# Reshaping a minibinder against the RNA-binding protein KhpA

The target was KhpA from Chloroflexota, possibly a single domain of it: MERIQEFVEYIVKSLVSDHEHVLINVSEEHNTVRVNVNVAQEDIGRVIGRKGRTVNSIRSLLRVLGAESGMRVELDIE

The starting design was a 67-residue minibinder: NEEEEEFGEFTEEQEKLMRSVIKQVMQAVKNGDSIDDVLAEVAANEDLEPFVEIIKLFYDFLVKKAQ

Backbone model:
């Protein structure tokens, strides 16, 4: 499951209106995968979701996928 | 019979359910099965209902990768 970046990009682009400003950066250090997502300012609320539920749903999914591969996955929206 | 609202963080039981759901989705992709039953189970849980959309996107992504 080395396609976390593609998966995150797929989800985020399904949520936002401005696909051209979607930027996904992935780094790995000591079994931790950090995923940084940048979107247009007008789309931040769409990714966060009401009360943070959408972004927390994404985080929970990534955490489960990472655990199956022995990796910690952390997601940040900027 | 305690708190009905543990938002923001999954309880241990909810996390086990999400693991099971994710494994079922992955298996369904391998078998060529739909995930209607899995989605119905998730949608019935008020705390997990927001995850239905994300699980659908996960399934769609995996189907595309399997081709």
């Amino acid at each position: 499951m080395e396609r976390i970046q593609e998966f995150v990009e797929y989800i985020v682009k399904s949520l936002v209106s401005d696909h051209e400003h979607v930027l996904i950066n992935v780094s790995e250090e000591h079994n931790t995968v950090r995923v940084n997502v940048n979107v247009a300012q007008e789309d931040i609320g769409r990714v966060i979701g009401r009360k943070g539920r959408t972004v927390n749903s994404i985080r929970s999914l990534l955490r489960v996928l990472g655990a199956e591969s022995g990796m910690r996955v952390e997601l940040d929206i900027e | 019979n305690e708190e009905e609202e543990e938002f923001g963080e999954f309880t241990e039981e909810q996390e086990k359910l999400m693991r099971s759901v994710i494994k079922q989705v992955m298996q369904a992709v391998k078998n060529g099965d739909s995930i209607d039953d899995v989605l119905a189970e998730v949608a019935a849980n008020e705390d997990l209902e927001p995850f239905v959309e994300i699980i659908k996107l996960f399934y769609d992504f995996l189907v595309k990768k399997a081709q």

The site was a mostly helical face of KhpA, where hydrophobic F7, I11, I58, L61, V64 and L65 lay alongside Y10, several serines and charged residues such as R3 and E6. The binder's helix 4 supplied most of the contact, including I54, L57, F58 and F61, while its helix 2 reached target L61 and V64. All structures and binding effects here were computed, and none should be taken as an experimental finding.

Each variant was made from the working design, meaning the best one up to that point.

## Helix 4 and the surface around target Y10

The first variant combined L57Y and D60R in helix 4, and the predicted outcome was a loss of affinity. Tyrosine kept the leucine's contacts with target Y10, I11 and S14, but arginine only grazed target Y10, against which the aspartate had rested. Crowding at 57 or poorer packing at 60 could have been responsible.

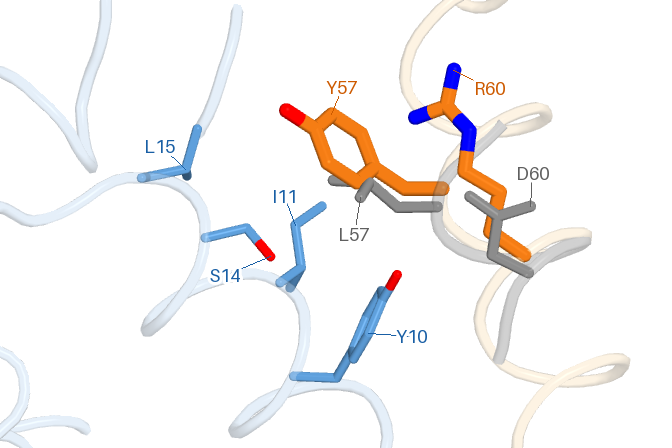
L57Y and D60R beside target Y10, I11 and S14, with old side chains in gray, new ones in orange and target residues in blue. These views use one predicted model apiece and draw its polar contacts as dashes; the discussion ignores those that don't recur across predictions.

F61L with K65A was expected to weaken the complex severely. Binder F61 had lain against target E6, F7 and Y10, and K65 had formed a salt bridge with target E6. The variant could not be placed reliably on KhpA, perhaps because it gave up both a broad aromatic surface and a charge pair.

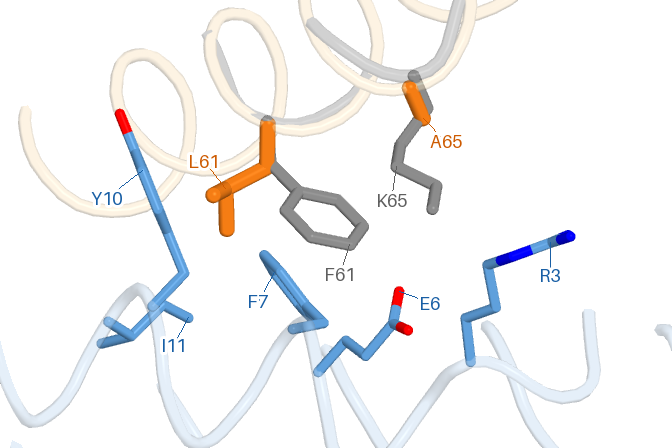
F61L and K65A laid onto the earlier design's pose, near target R3, E6, F7 and Y10.

Following R19H, F58Y and F61I, the modelled complex showed greatly impaired binding. R19 had touched target V64, F58 had covered target F7, L61 and L65, and the F61 ring was again removed. With no dependable structure, the cause stayed open, though two large losses involving F61 suggested that its ring mattered.

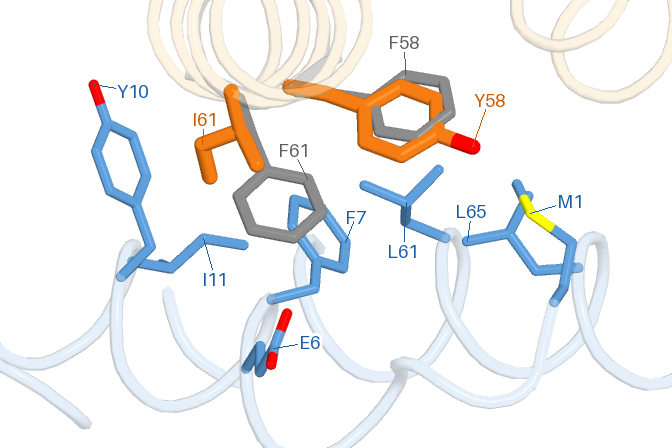
F58Y and F61I laid onto the earlier design's pose, near target F7, Y10, L61 and L65.

What E15Y and K65Q produced was essentially unaltered predicted binding. On helix 2, a glutamate that had skimmed target R63 became a tyrosine resting on target V64. Glutamine at 65 gave up the salt bridge to target E6 but also removed a positive charge near target R3. These effects may have cancelled, and neither substitution was kept.

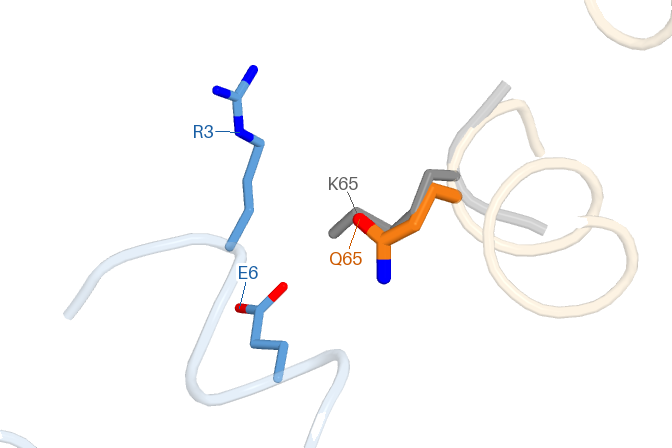
K65Q beside target R3 and E6.

For L57Q with K64L, the prediction was little change in affinity. Glutamine held on to target I11 but lost target Y10 and S14, while leucine at 64 met Y10 as lysine had. Position 57 apparently tolerated a polar side chain in this pairing. The starting sequence remained the working design.

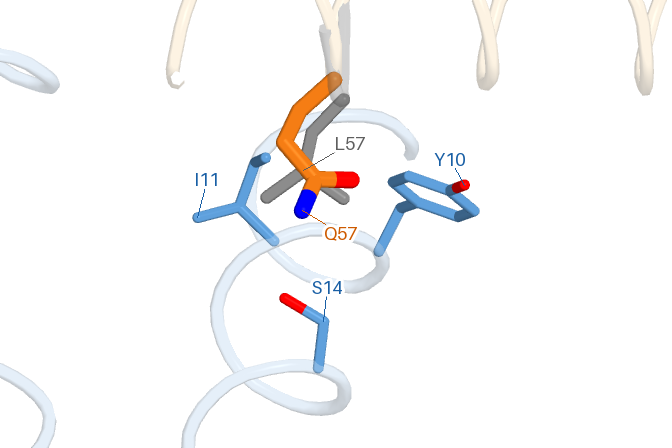
L57Q beside target Y10, I11 and S14.

## Around target S57 and along the rim

I54V with K65M was expected to strengthen the complex, and this variant became the working design. The smaller valine stayed against target S57 and I58 but no longer reached I11. Methionine shed both the salt bridge to target E6 and the like-charge encounter with target R3. Elsewhere, binder F10 and D47 gained contact with target R53, and binder M18 with target S57. A smaller residue at 54 may have let the helices settle differently, although neither substitution was tried alone.

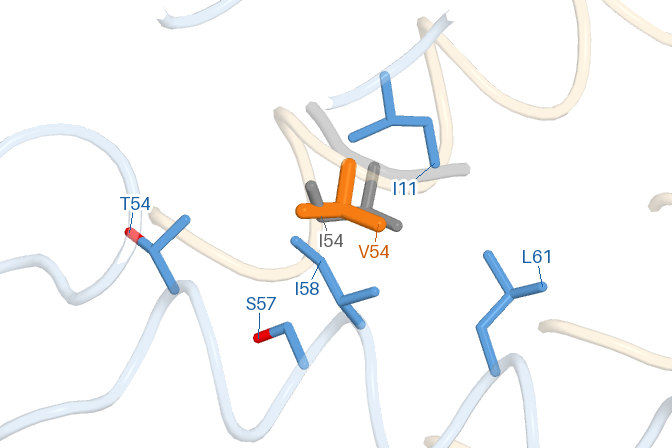
I54V among target I11, S57, I58 and L61.

After K23R and K64E, the complex showed impaired binding in the prediction. Binder K23 had leaned on target V64, whereas arginine found no lasting partner. Binder K64 had hydrogen-bonded to target Y10, which glutamate hardly reached. The binder also shifted, plausibly because it had lost a hold on each of two helices.

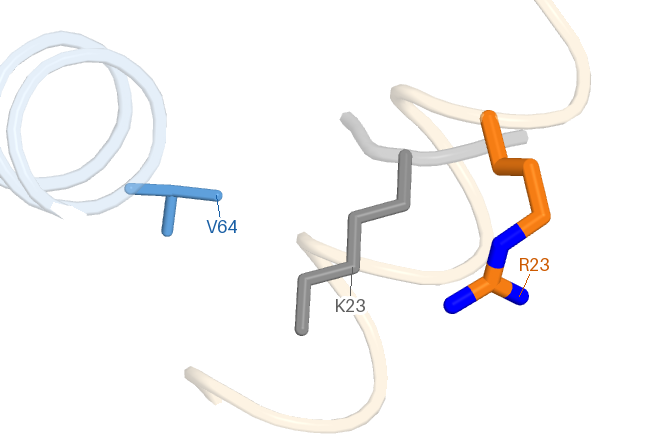
K23R beside target V64.

Together, E6V, F51Y and D60N produced weaker computed binding. Binder position 6 had no stable contact in either form. Tyrosine at 51 still lay against target S57, but the backbone hydrogen bond to that serine disappeared as the binder moved. Asparagine at 60 largely withdrew from target Y10, echoing the earlier arginine and suggesting that aspartate suited this spot.

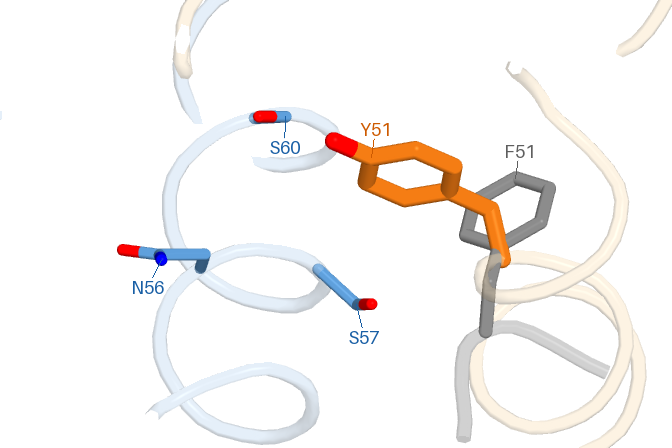
F51Y beside target N56, S57 and S60.

The predicted outcome of E4T with P50H was a loss of affinity. Position 4 made no sustained contact before or after. P50 had nestled against target R53 and T54, which histidine only brushed, and neighbouring binder F51 lost its backbone hydrogen bond to target S57. Proline's compact, rigid ring may have helped position this part of helix 4.

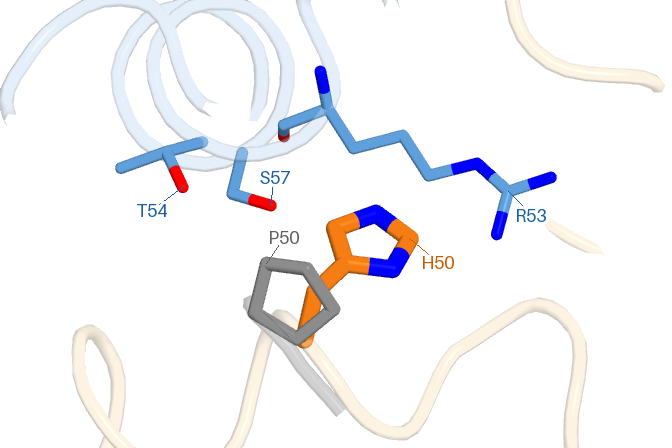
P50H beside target R53, T54 and S57.

## The hydrophobic face from target I11 to V64

Binder substitutions F7L, I22Y and L57F were expected to weaken the complex drastically. The binder's F7 had made only glancing contacts, but I22 had sat on target L61 and V64, and L57 on target Y10, I11 and S14. No trustworthy binding arrangement emerged. The new rings may have been too bulky for these positions, consistent with the earlier loss involving L57Y.

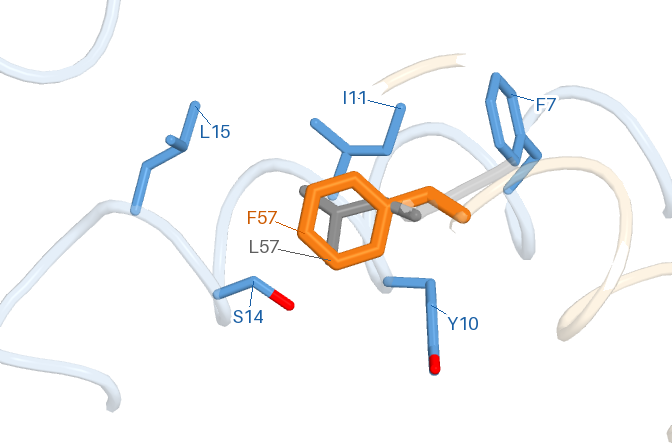
L57F beside target Y10, I11 and S14.

Following E4T, M26R and F58Y, the modelled complex showed improved binding, and all three were carried forward. On helix 2, position 26 traded methionine's contact with target L65 for an arginine salt bridge to target E68. Y58 retained the ring's contacts with target F7, L61 and L65, while T4 still had no steady partner. The binder shifted, bringing its F10 onto target S60 and V64.

The new charge pair was a plausible source of the gain, though it was not isolated. E4T and F58Y had each appeared in a losing variant, a reminder that a combined result says little about any one member.

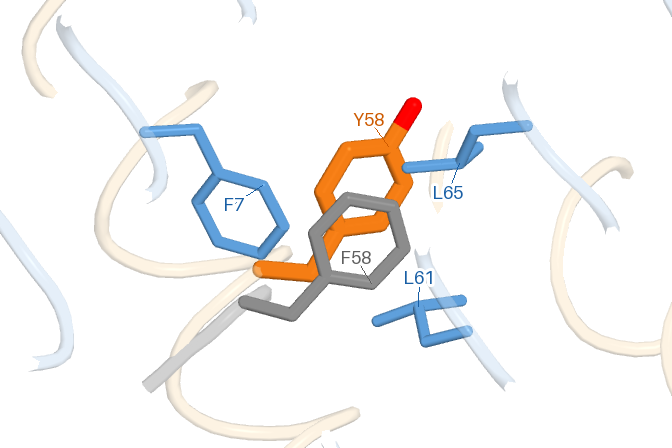
F58Y beside target F7, L61 and L65.

What F10M and E15Y produced was tighter predicted binding, and both joined the working design. In the binder's loop, methionine preserved the contacts with target S60 and V64. Tyrosine at 15 spread across target V64 and A67, where glutamate had scarcely reached V64. A ring should suit that nonpolar patch better than a carboxylate. However, E15Y had brought no net gain alongside K65Q, so any benefit may have depended on the surrounding design or its partner substitution.

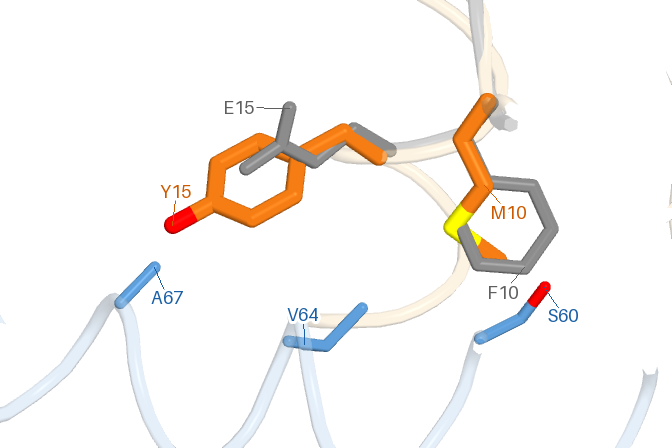
F10M and E15Y beside target S60, V64 and A67.

For M18L with E53F, the predicted outcome was a gain of affinity, and the pair was kept. Leucine at 18 met target V64 as methionine had. The larger change in contacts came at 53, where a glutamate with no regular partner became a phenylalanine lying against target I11, L15 and T54. Covering this largely hydrophobic patch probably helped, although leucine may also have contributed. Binder P50 additionally gained a backbone hydrogen bond to target S57.

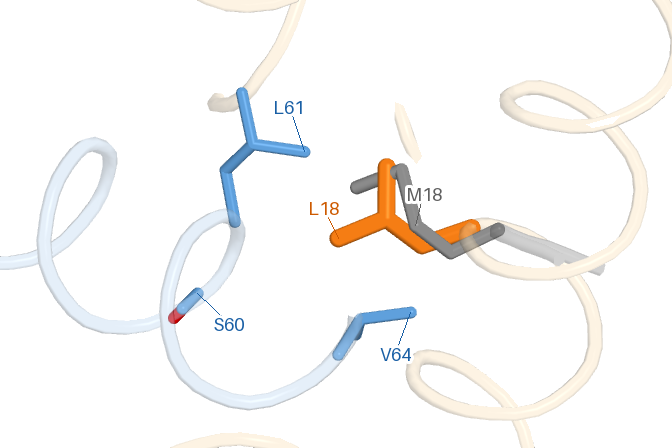
M18L beside target S60, L61 and V64.

## Around target S60 and L61

F51R with F53M was expected to weaken the complex. Arginine maintained the contacts with target S57 and S60 and even added a hydrogen bond to S60. Methionine, however, kept only target L15 of the ring's former partners, losing I11 and T54. The added polar bond apparently did not make up for the loss of aromatic packing.

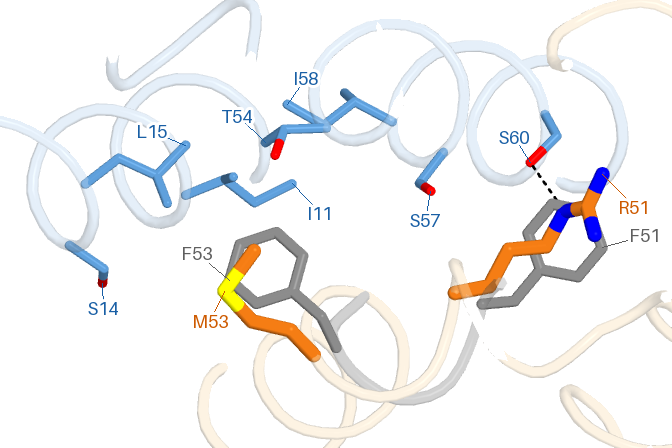
F51R and F53M beside target I11, L15, T54, S57 and S60.

After E9S and L18N, the computed complex showed sharply impaired binding. Loop position 9 was marginal to the interface in both forms, whereas L18 had rested on target V64 and asparagine made only slight contact there. Placing a polar amide beside this hydrophobic surface seemed the likelier cause, although the small change in contacts did not fully explain so large a loss.

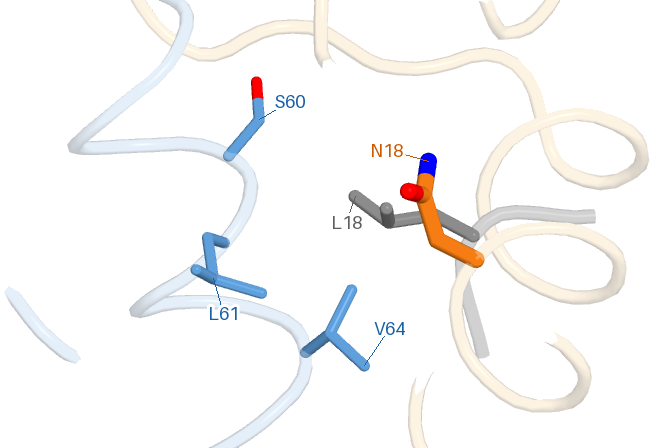
L18N beside target S60, L61 and V64.

F51G and Y58S produced far weaker predicted binding. F51 had covered target S57 and S60, and Y58 had covered target F7, L61 and L65. Without those rings, the binder's position on KhpA was uncertain. Neither small replacement could be expected to fill the vacated space, and glycine may also have destabilized helix 4.

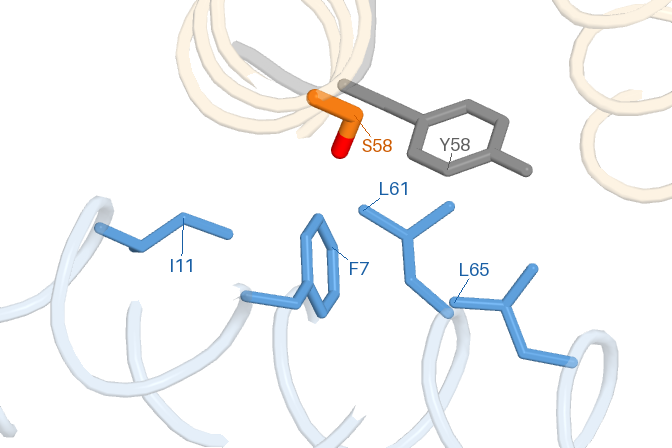
Y58S beside target F7, I11, L61 and L65.

## The whole interface

The best design was the one that introduced M18L and E53F, and it was predicted to bind far better than the start. It carried E4T, F10M, E15Y, M18L, M26R, E53F, I54V, F58Y and K65M, and its interface was modelled with confidence.

Its sequence was: NEETEEFGEMTEEQYKLLRSVIKQVRQAVKNGDSIDDVLAEVAANEDLEPFVFVIKLYYDFLVKMAQ

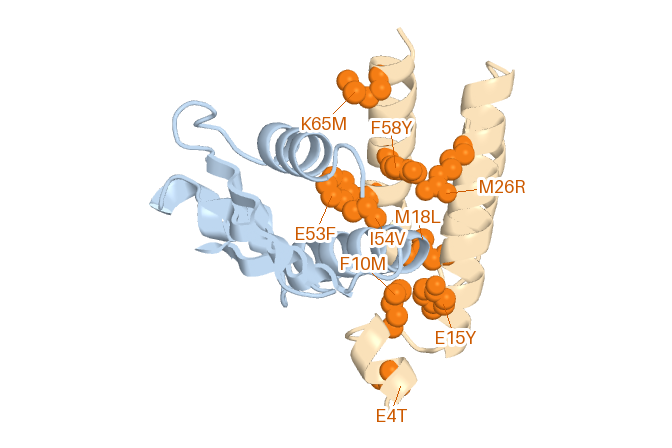
The final complex, with the target in pale blue, the binder in pale orange and side chains that differ from the start as orange spheres.

Against KhpA, the predictions favored a helix 4 rich in aromatic side chains: F51 over target S57 and S60, F53 over target I11 and L15, Y58 over target F7, L61 and L65, and F61 over target F7 and Y10. Between these rings they favored smaller residues, V54 and L57, with P50 at target S57 and D60 at target Y10. A second cluster, made of binder M10, Y15, L18, R19 and I22, gathered largely nonpolar surface around target V64, and positively charged R26 paired with target E68.

The predictions disfavored variants that removed the rings at binder positions 51, 53, 58 or 61, added rings at 22 or 57, replaced P50 or D60, or made position 18 polar. The original salt bridge from binder K65 appeared dispensable. Because every variant combined substitutions, these preferences remained inferences about individual positions.